User: The target is a mannose-6-phosphate isomerase-like protein of the cupin superfamily, from the Terrabacteria group, and the design is an 89-residue minibinder.

Target sequence: MRRAAFDPTAFRWDGVTARAYKDDPGTARGMAWQGLSRHTLVRSEEAGVSFEVRYFEIAPGGYSSLEKHEHVHVVFAARGAGQALIGDQVVDLNHLDLVETPPWAPHRWINPSDEPFGFICTVEGARDKPQPISDEEWSALLADPRTAPFAH

Starting design: LSESDRKFVSAFLVTPKEVYKVPKVEMKEGETVLELAKRIFEENKEELERLGPDVTLYLRFSRRLKSGKLESETLGFVLEENGEVERVN

Computed backbone of the complex, before any changes:
């Protein structure tokens, strides 16, 4: 049995350390990111399950890379509030809102506020690597006023 | 606290080919939204020249309510040939 106690003041789990969101800064169009940390809550190989559970935290004004992949994200907003581009839609994410990223949907997570935004994300343990979105997807995002600000 | 609602603004210059996120946008005291839009166009002329025609400025306002909920709104502006800034939504 494994237990990681949650500290609501720090908004952290005992024995869970922050890691960099990605190893390299993205240089392709849309792959830039700012102010993210990754916290693995459940490792598939250690727990003997087919999935991985992570907590991501985005600093004020931060954002994830704009990417796509076959594997699905299942996401609960946990700390603060933020925004997500998913496919061709932009949604606000408030505490305990649930969203899913369908296979191959472009997505980007954004913290527009001056407080931390964090979410718990479940994915397949064995999963494909993120890819940049296509020129066609990029053009579609830019043509829609609702999504264009998120395609930076 | 006098402002339990926390307000934030971001600005984006958008063309059919790219988005440029304007750095470090702040709304000045007493400034209207239209005045902010005009100032952004004025302060970013070199970038506007690089971006070419058909640029729309989007101002994205977000606020965090006392309830903790995030609300946001996006307003669009264009710079006309006569130098006037026109809201498009």
């Amino acid at each position: 049995m494994r237990r990681a106690a949650f500290d609501p003041t720090a908004f952290r789990w005992d024995g869970v350390t922050a890691r960099a969101y990605k190893d390299d800064p993205g240089t392709a169009r849309g792959m830039a990111w700012q102010g993210l940390s990754r916290h693995t809550l459940v490792r598939s190989e250690e727990a003997g399950v087919s999935f991985e559970v992570r907590y991501f935290e985005i600093a004020p004004g931060g954002y994830s890379s704009l990417e796509k992949h076959e594997h699905v994200h299942v996401v609960f907003a946990a700390r603060g509030a933020g925004q997500a581009l998913i496919g061709d839609q932009v949604v606000d994410l408030n505490h305990l809102d649930l969203v899913e990223t369908p296979p191959w949907a472009p997505h980007r997570w954004i913290n527009p506020s001056d407080e931390p935004f964090g979410f718990i994300c479940t994915v397949e343990g064995a999963r494909d690597k993120p890819q940049p979105i296509s020129d066609e997807e990029w053009s579609a995002l830019l043509a829609d006023p609702r999504t264009a600000p998120f395609a930076h | 606290l006098s402002e339990s609602d926390r307000k934030f603004v971001s600005a984006f210059l958008v063309t059919p080919k790219e988005v440029y996120k304007v750095p470090k946008v702040e709304m000045k005291e007493g400034e209207t939204v239209l005045e902010l839009a005009k100032r952004i166009f004025e302060e970013n002329k070199e970038e506007l020249e690089r971006l070419g025609p058909d640029v729309t400025l989007y101002l994205r306002f977000s606020r965090r309510l006392k309830s903790g909920k995030l609300e946001s709104e996006t307003l669009g502006f264009v710079l006309e040939e006569n130098g006037e800034v026109e809201r498009v939504n």

How does the design sit?

Advisor: All structures and binding effects here are computed and would still need testing by experiment. The binder meets the target mainly through four strands. Its F12, V14, V19, K21 and Y58 cover the target's partly helical C-terminal stretch, from L142 to H152. Binder R60 and S72 hydrogen-bond to target Q83, while L70 lies against G82, Q83 and P112. Binder R6 and R64 form salt bridges with D114 and E115 in a target loop.

User: Does K7R+F8N raise predicted binding?

Advisor: It does, and this becomes the baseline. Binder F8, on the first strand, rests against the target's P112, S113 and D114, whereas asparagine only grazes P112 and D114. Loop position 7 has no lasting contact either way. A polar side chain may suit this acidic target loop better than an aromatic ring, but neither change can be credited alone.

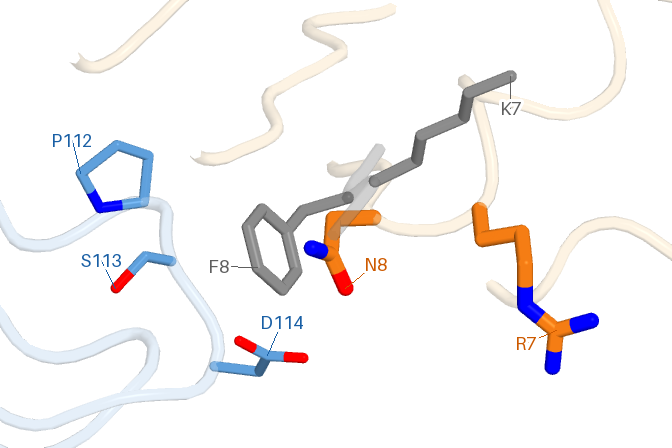
Binder changes F8N and K7R with target P112, S113 and D114, with old side chains gray, new ones orange and target residues blue. Each close-up shows one of several predicted models, with close polar atoms joined by dashes; the text goes by what most predictions agree on, which may be fewer bonds.

User: Is the P16A+R64K variant predicted to bind more strongly or more weakly?

Advisor: More weakly, so the baseline stays. At binder position 64, on the third strand, lysine keeps the salt bridge to target E115 but loses arginine's contact with G80. Loop position 16 just brushes target L142 either way, and binder N8 gains contact with S113. The cost could come from the lost G80 contact or from loosening the loop by removing proline.

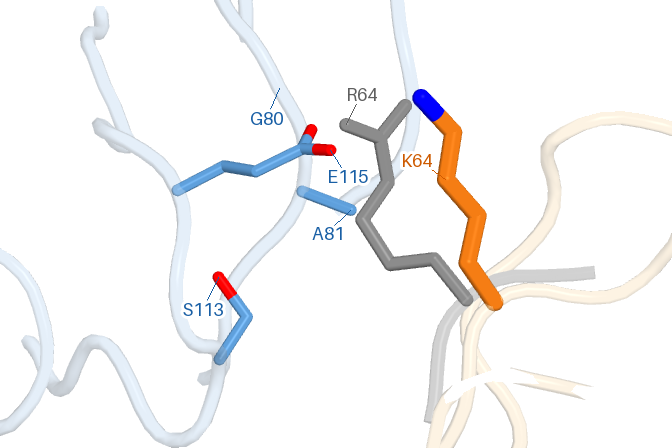
Binder change R64K with target G80, A81, S113 and E115.

User: Does V14L+R64H leave binding intact?

Advisor: No, predicted binding is severely impaired, and the pair is dropped. In the baseline, binder V14 on the first strand touches target A148, and R64 pairs with E115. The variant cannot be placed reliably on the target, so there are no new contacts to read, and either change could be responsible.

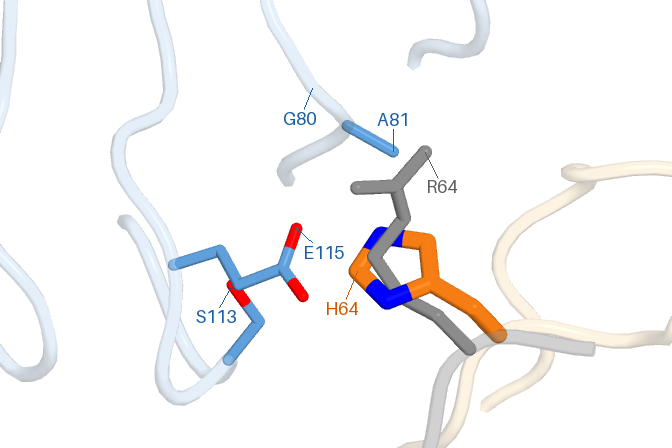
Binder change R64H with target G80, A81, S113 and E115.

User: Does V19A weaken or strengthen the association with the target?

Advisor: It is predicted to strengthen it, and becomes the baseline. Binder V19, on the second strand, touches target L142, A151 and H152, while alanine keeps only H152. However, binder K17 gains a backbone hydrogen bond to target R29, and Y58 reaches A148. Removing the branched side chain may let the surrounding surfaces settle closer.

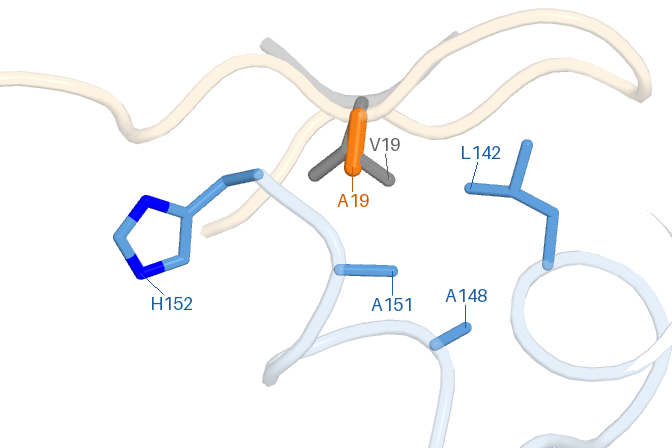
Binder change V19A with target L142, A148, A151 and H152.

User: Should I prioritize K21H when choosing binders to make?

Advisor: No, predicted binding falls, so K21 stays. Both side chains lie against target H152 from the binder's second strand, so the contacts don't explain the drop. Lysine's flexibility or charge may suit the target's chain end better.

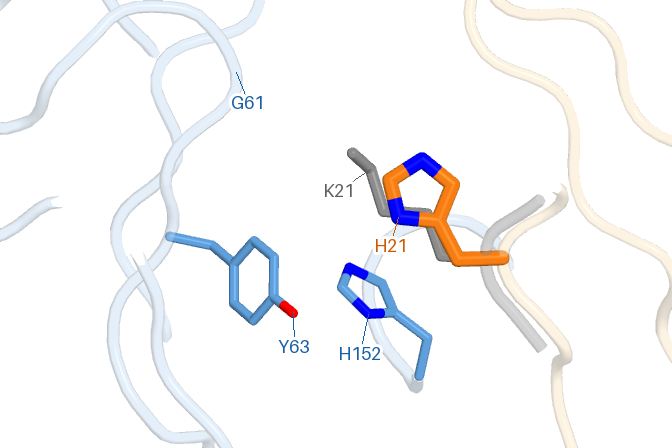
Binder change K21H with target G61, Y63 and H152.

User: What happens to binding with V14L+R64Q?

Advisor: It is predicted to get much weaker, and the baseline stands. Again no dependable bound arrangement emerges. Glutamine cannot form arginine's salt bridge to target E115, and leucine needs more room than valine beside target A148. V14L is common to both collapses, which makes it a suspect, though each also changes binder R64.

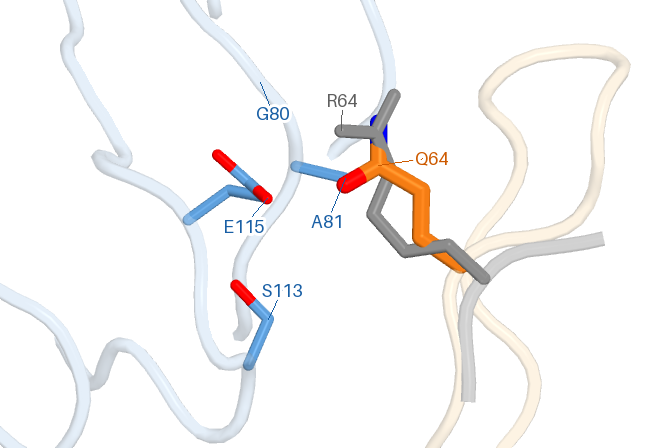
Binder change R64Q with target G80, A81, S113 and E115.

User: Does A19N raise predicted binding?

Advisor: It doesn't; binding is about flat, so A19 stays. Asparagine keeps the contact with target H152, touches A151 and hydrogen-bonds to the backbone of A148 and A151. Meanwhile, binder V14 loses target A148, and binder R60 trades its hydrogen bond to Q83 for one to the P149 backbone. The gains and losses may cancel.

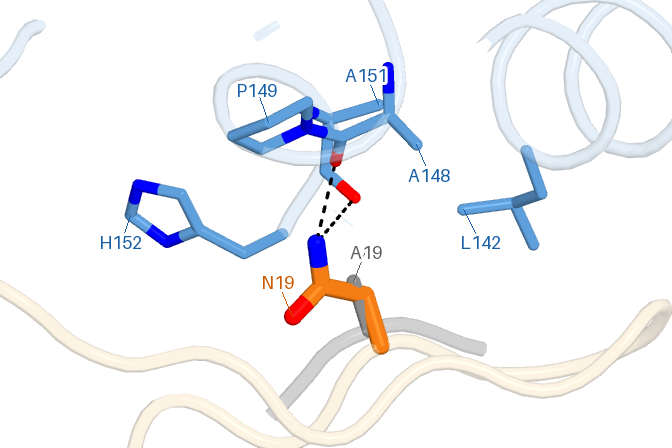
Binder change A19N with target L142, A148, P149, A151 and H152.

User: Is predicted binding stronger or weaker with T74V?

Advisor: Stronger, making this the baseline. Binder T74, on the fourth strand, only skims target P145 and P149, whereas valine sits against P149. Replacing a hydroxyl with a methyl plausibly gives the proline ring a better nonpolar partner. Binder R60 also moves its hydrogen bond from Q83 to the P149 backbone, although A19N does that without a net gain.

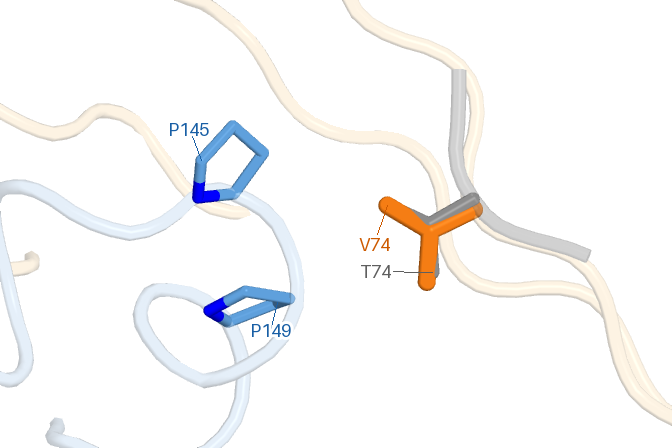
Binder change T74V with target P145 and P149.

User: Does S72K leave binding intact?

Advisor: No, it impairs predicted binding and is not kept. Binder S72, also on the fourth strand, hydrogen-bonds to target Q83. Lysine instead lies along Q83 and D92 and forms a salt bridge with D92, while binder V74 loses P149. The new charge pair apparently fails to repay the lost hydrogen bond and packing.

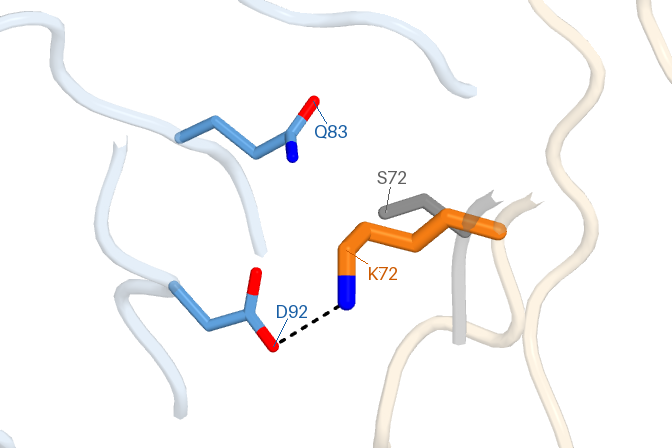
Binder change S72K with target Q83 and D92.

User: Does V14F weaken or strengthen the association?

Advisor: It weakens it drastically in the prediction, so V14 stays. In the current baseline, this valine nestles against target L142 and A148; with phenylalanine, the binder has no trustworthy placement. Here position 14 changes alone. Together with the V14L variants, this suggests there is little room for anything larger than valine.

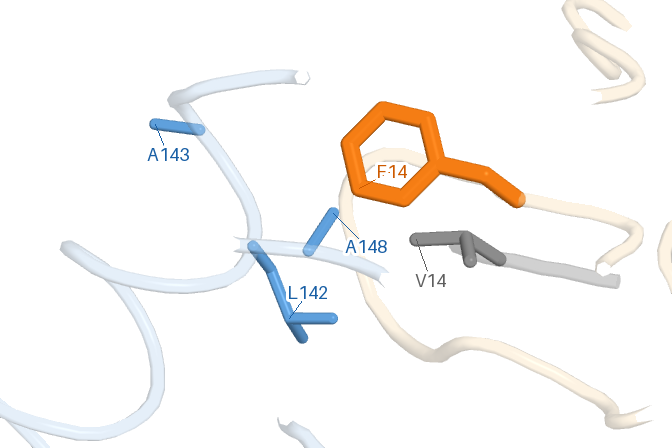
Binder change V14F with target L142, A143 and A148.

User: Should I prioritize K17H?

Advisor: There is no particular reason to; predicted binding is about the same, and K17 stays. This binder loop residue keeps its backbone hydrogen bond to target R29, which probably makes the side chain less important.

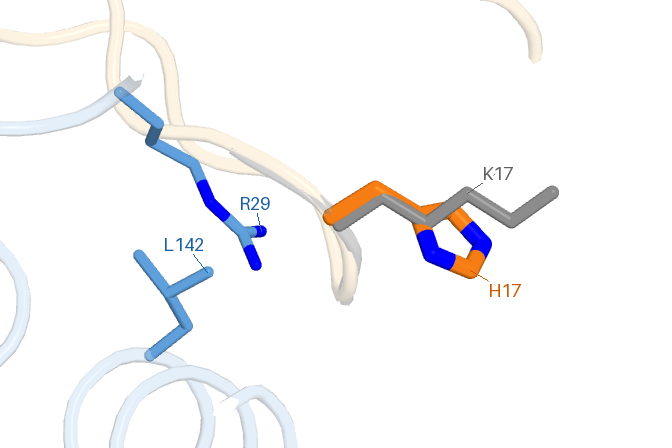
Binder change K17H with target R29 and L142.

User: What happens to binding if we go with T15N+R64I?

Advisor: It is predicted to improve, and the pair joins the baseline. Binder position 15, on the first strand, only brushes target L142 before and after. Isoleucine at 64 gives up the G80 contact and the E115 salt bridge, and rests against S113 and E115 instead. Its branched shape may suit the strand and fit that target loop, but T15N could contribute too. The salt bridge evidently isn't required in this variant.

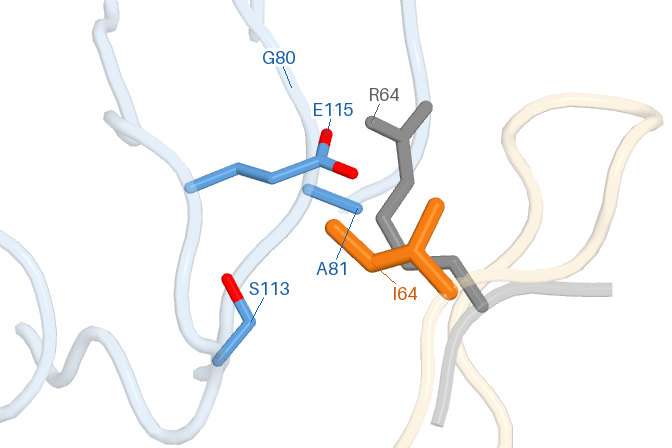
Binder change R64I with target G80, A81, S113 and E115.

User: Does S2N+K69R raise predicted binding?

Advisor: It doesn't; binding is roughly level, and the baseline stays. Binder position 2, near the chain's start, has no persistent target contact with either residue. On the fourth strand, arginine at 69 leans on target N94 as lysine does, so the similar side chains seem interchangeable.

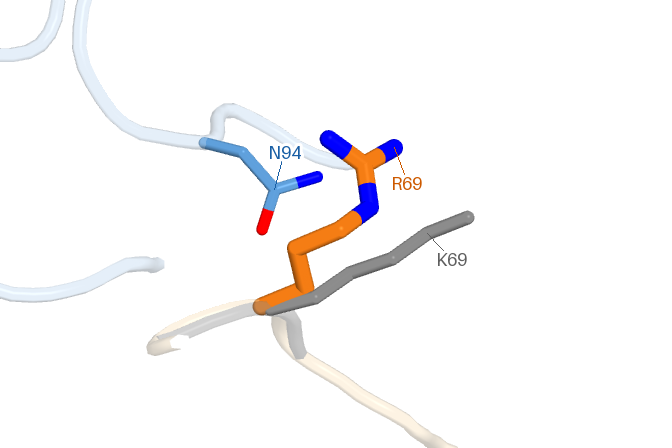
Binder change K69R with target N94.

User: Is predicted binding stronger or weaker with K17R?

Advisor: Neither; it is about equal, so K17 remains. The backbone hydrogen bond to target R29 persists, as with histidine, again suggesting that the binder's main chain does the work here.

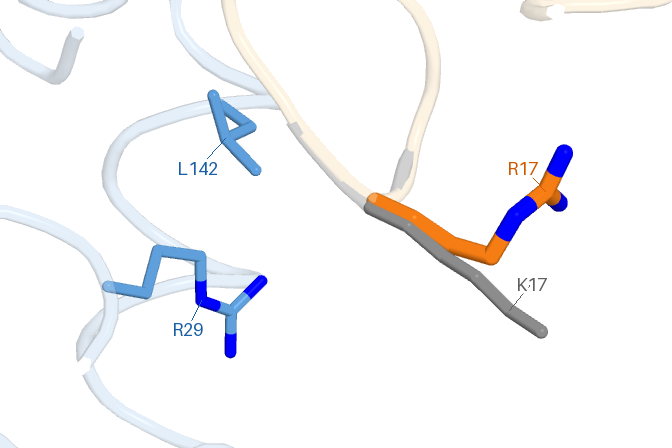
Binder change K17R with target R29 and L142.

User: Does F12Y leave binding intact?

Advisor: No, it lowers predicted binding, and F12 stays. Both rings lie against target P149 and H152 from the binder's first strand. With tyrosine, binder K21 gains target Y63, but V14 loses L142 and R60 loses F150. The added hydroxyl may nudge the binder out of its close fit.

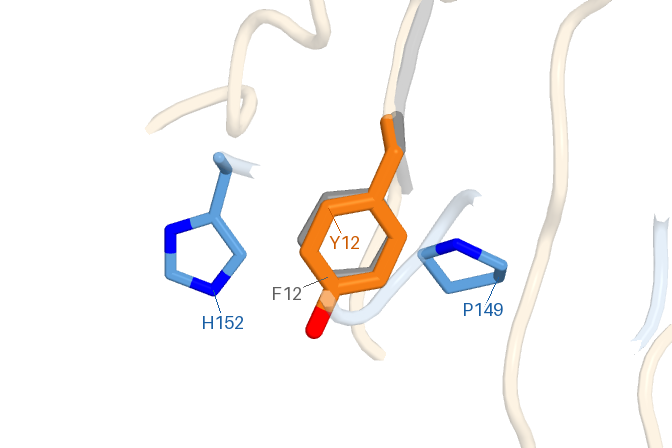
Binder change F12Y with target P149 and H152.

User: Which design is best overall?

Advisor: The one carrying K7R+F8N+T15N+V19A+R64I+T74V. It is predicted to bind far better than the start, with a confidently modelled interface.

Final design: LSESDRRNVSAFLVNPKEAYKVPKVEMKEGETVLELAKRIFEENKEELERLGPDVTLYLRFSRILKSGKLESEVLGFVLEENGEVERVN

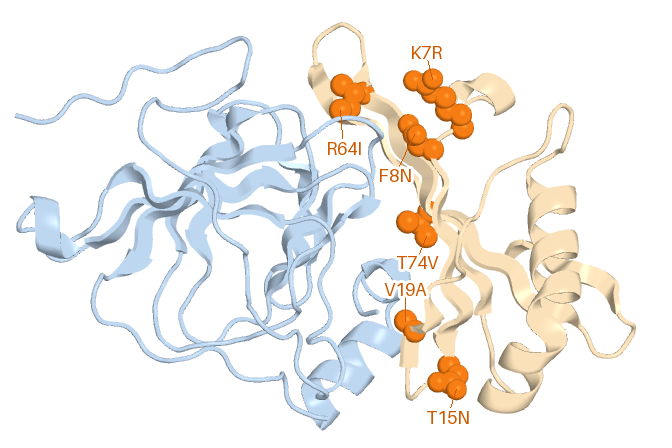
The whole final complex, with the target pale blue, the binder pale orange and side chains that differ from the start as orange spheres.

User: What does this target want from a binder?

Advisor: The predictions favor a close, largely nonpolar fit to the target's C-terminal stretch. That means binder F12 against P149 and H152, V14 against L142 and A148, and V74 against P149, alongside Y58 and R60. Beside target H152, they favor lysine at 21 and alanine or asparagine at 19.

Elsewhere, they favor a small hydrogen-bonding serine at 72 for target Q83. Binder L70 and S62, never varied, both touch target P112 and hydrogen-bond with N94 and the P112 backbone, respectively. Near the target's P112 to E115 loop, asparagine at 8 and isoleucine at 64 are favored, though each comes with a second change. Positions 17 and 69 tolerate the swaps tried.

Above all, the predictions argue against extra bulk at binder position 14. They also disfavor tyrosine at 12, histidine at 21, and trading serine 72 for a lysine salt bridge.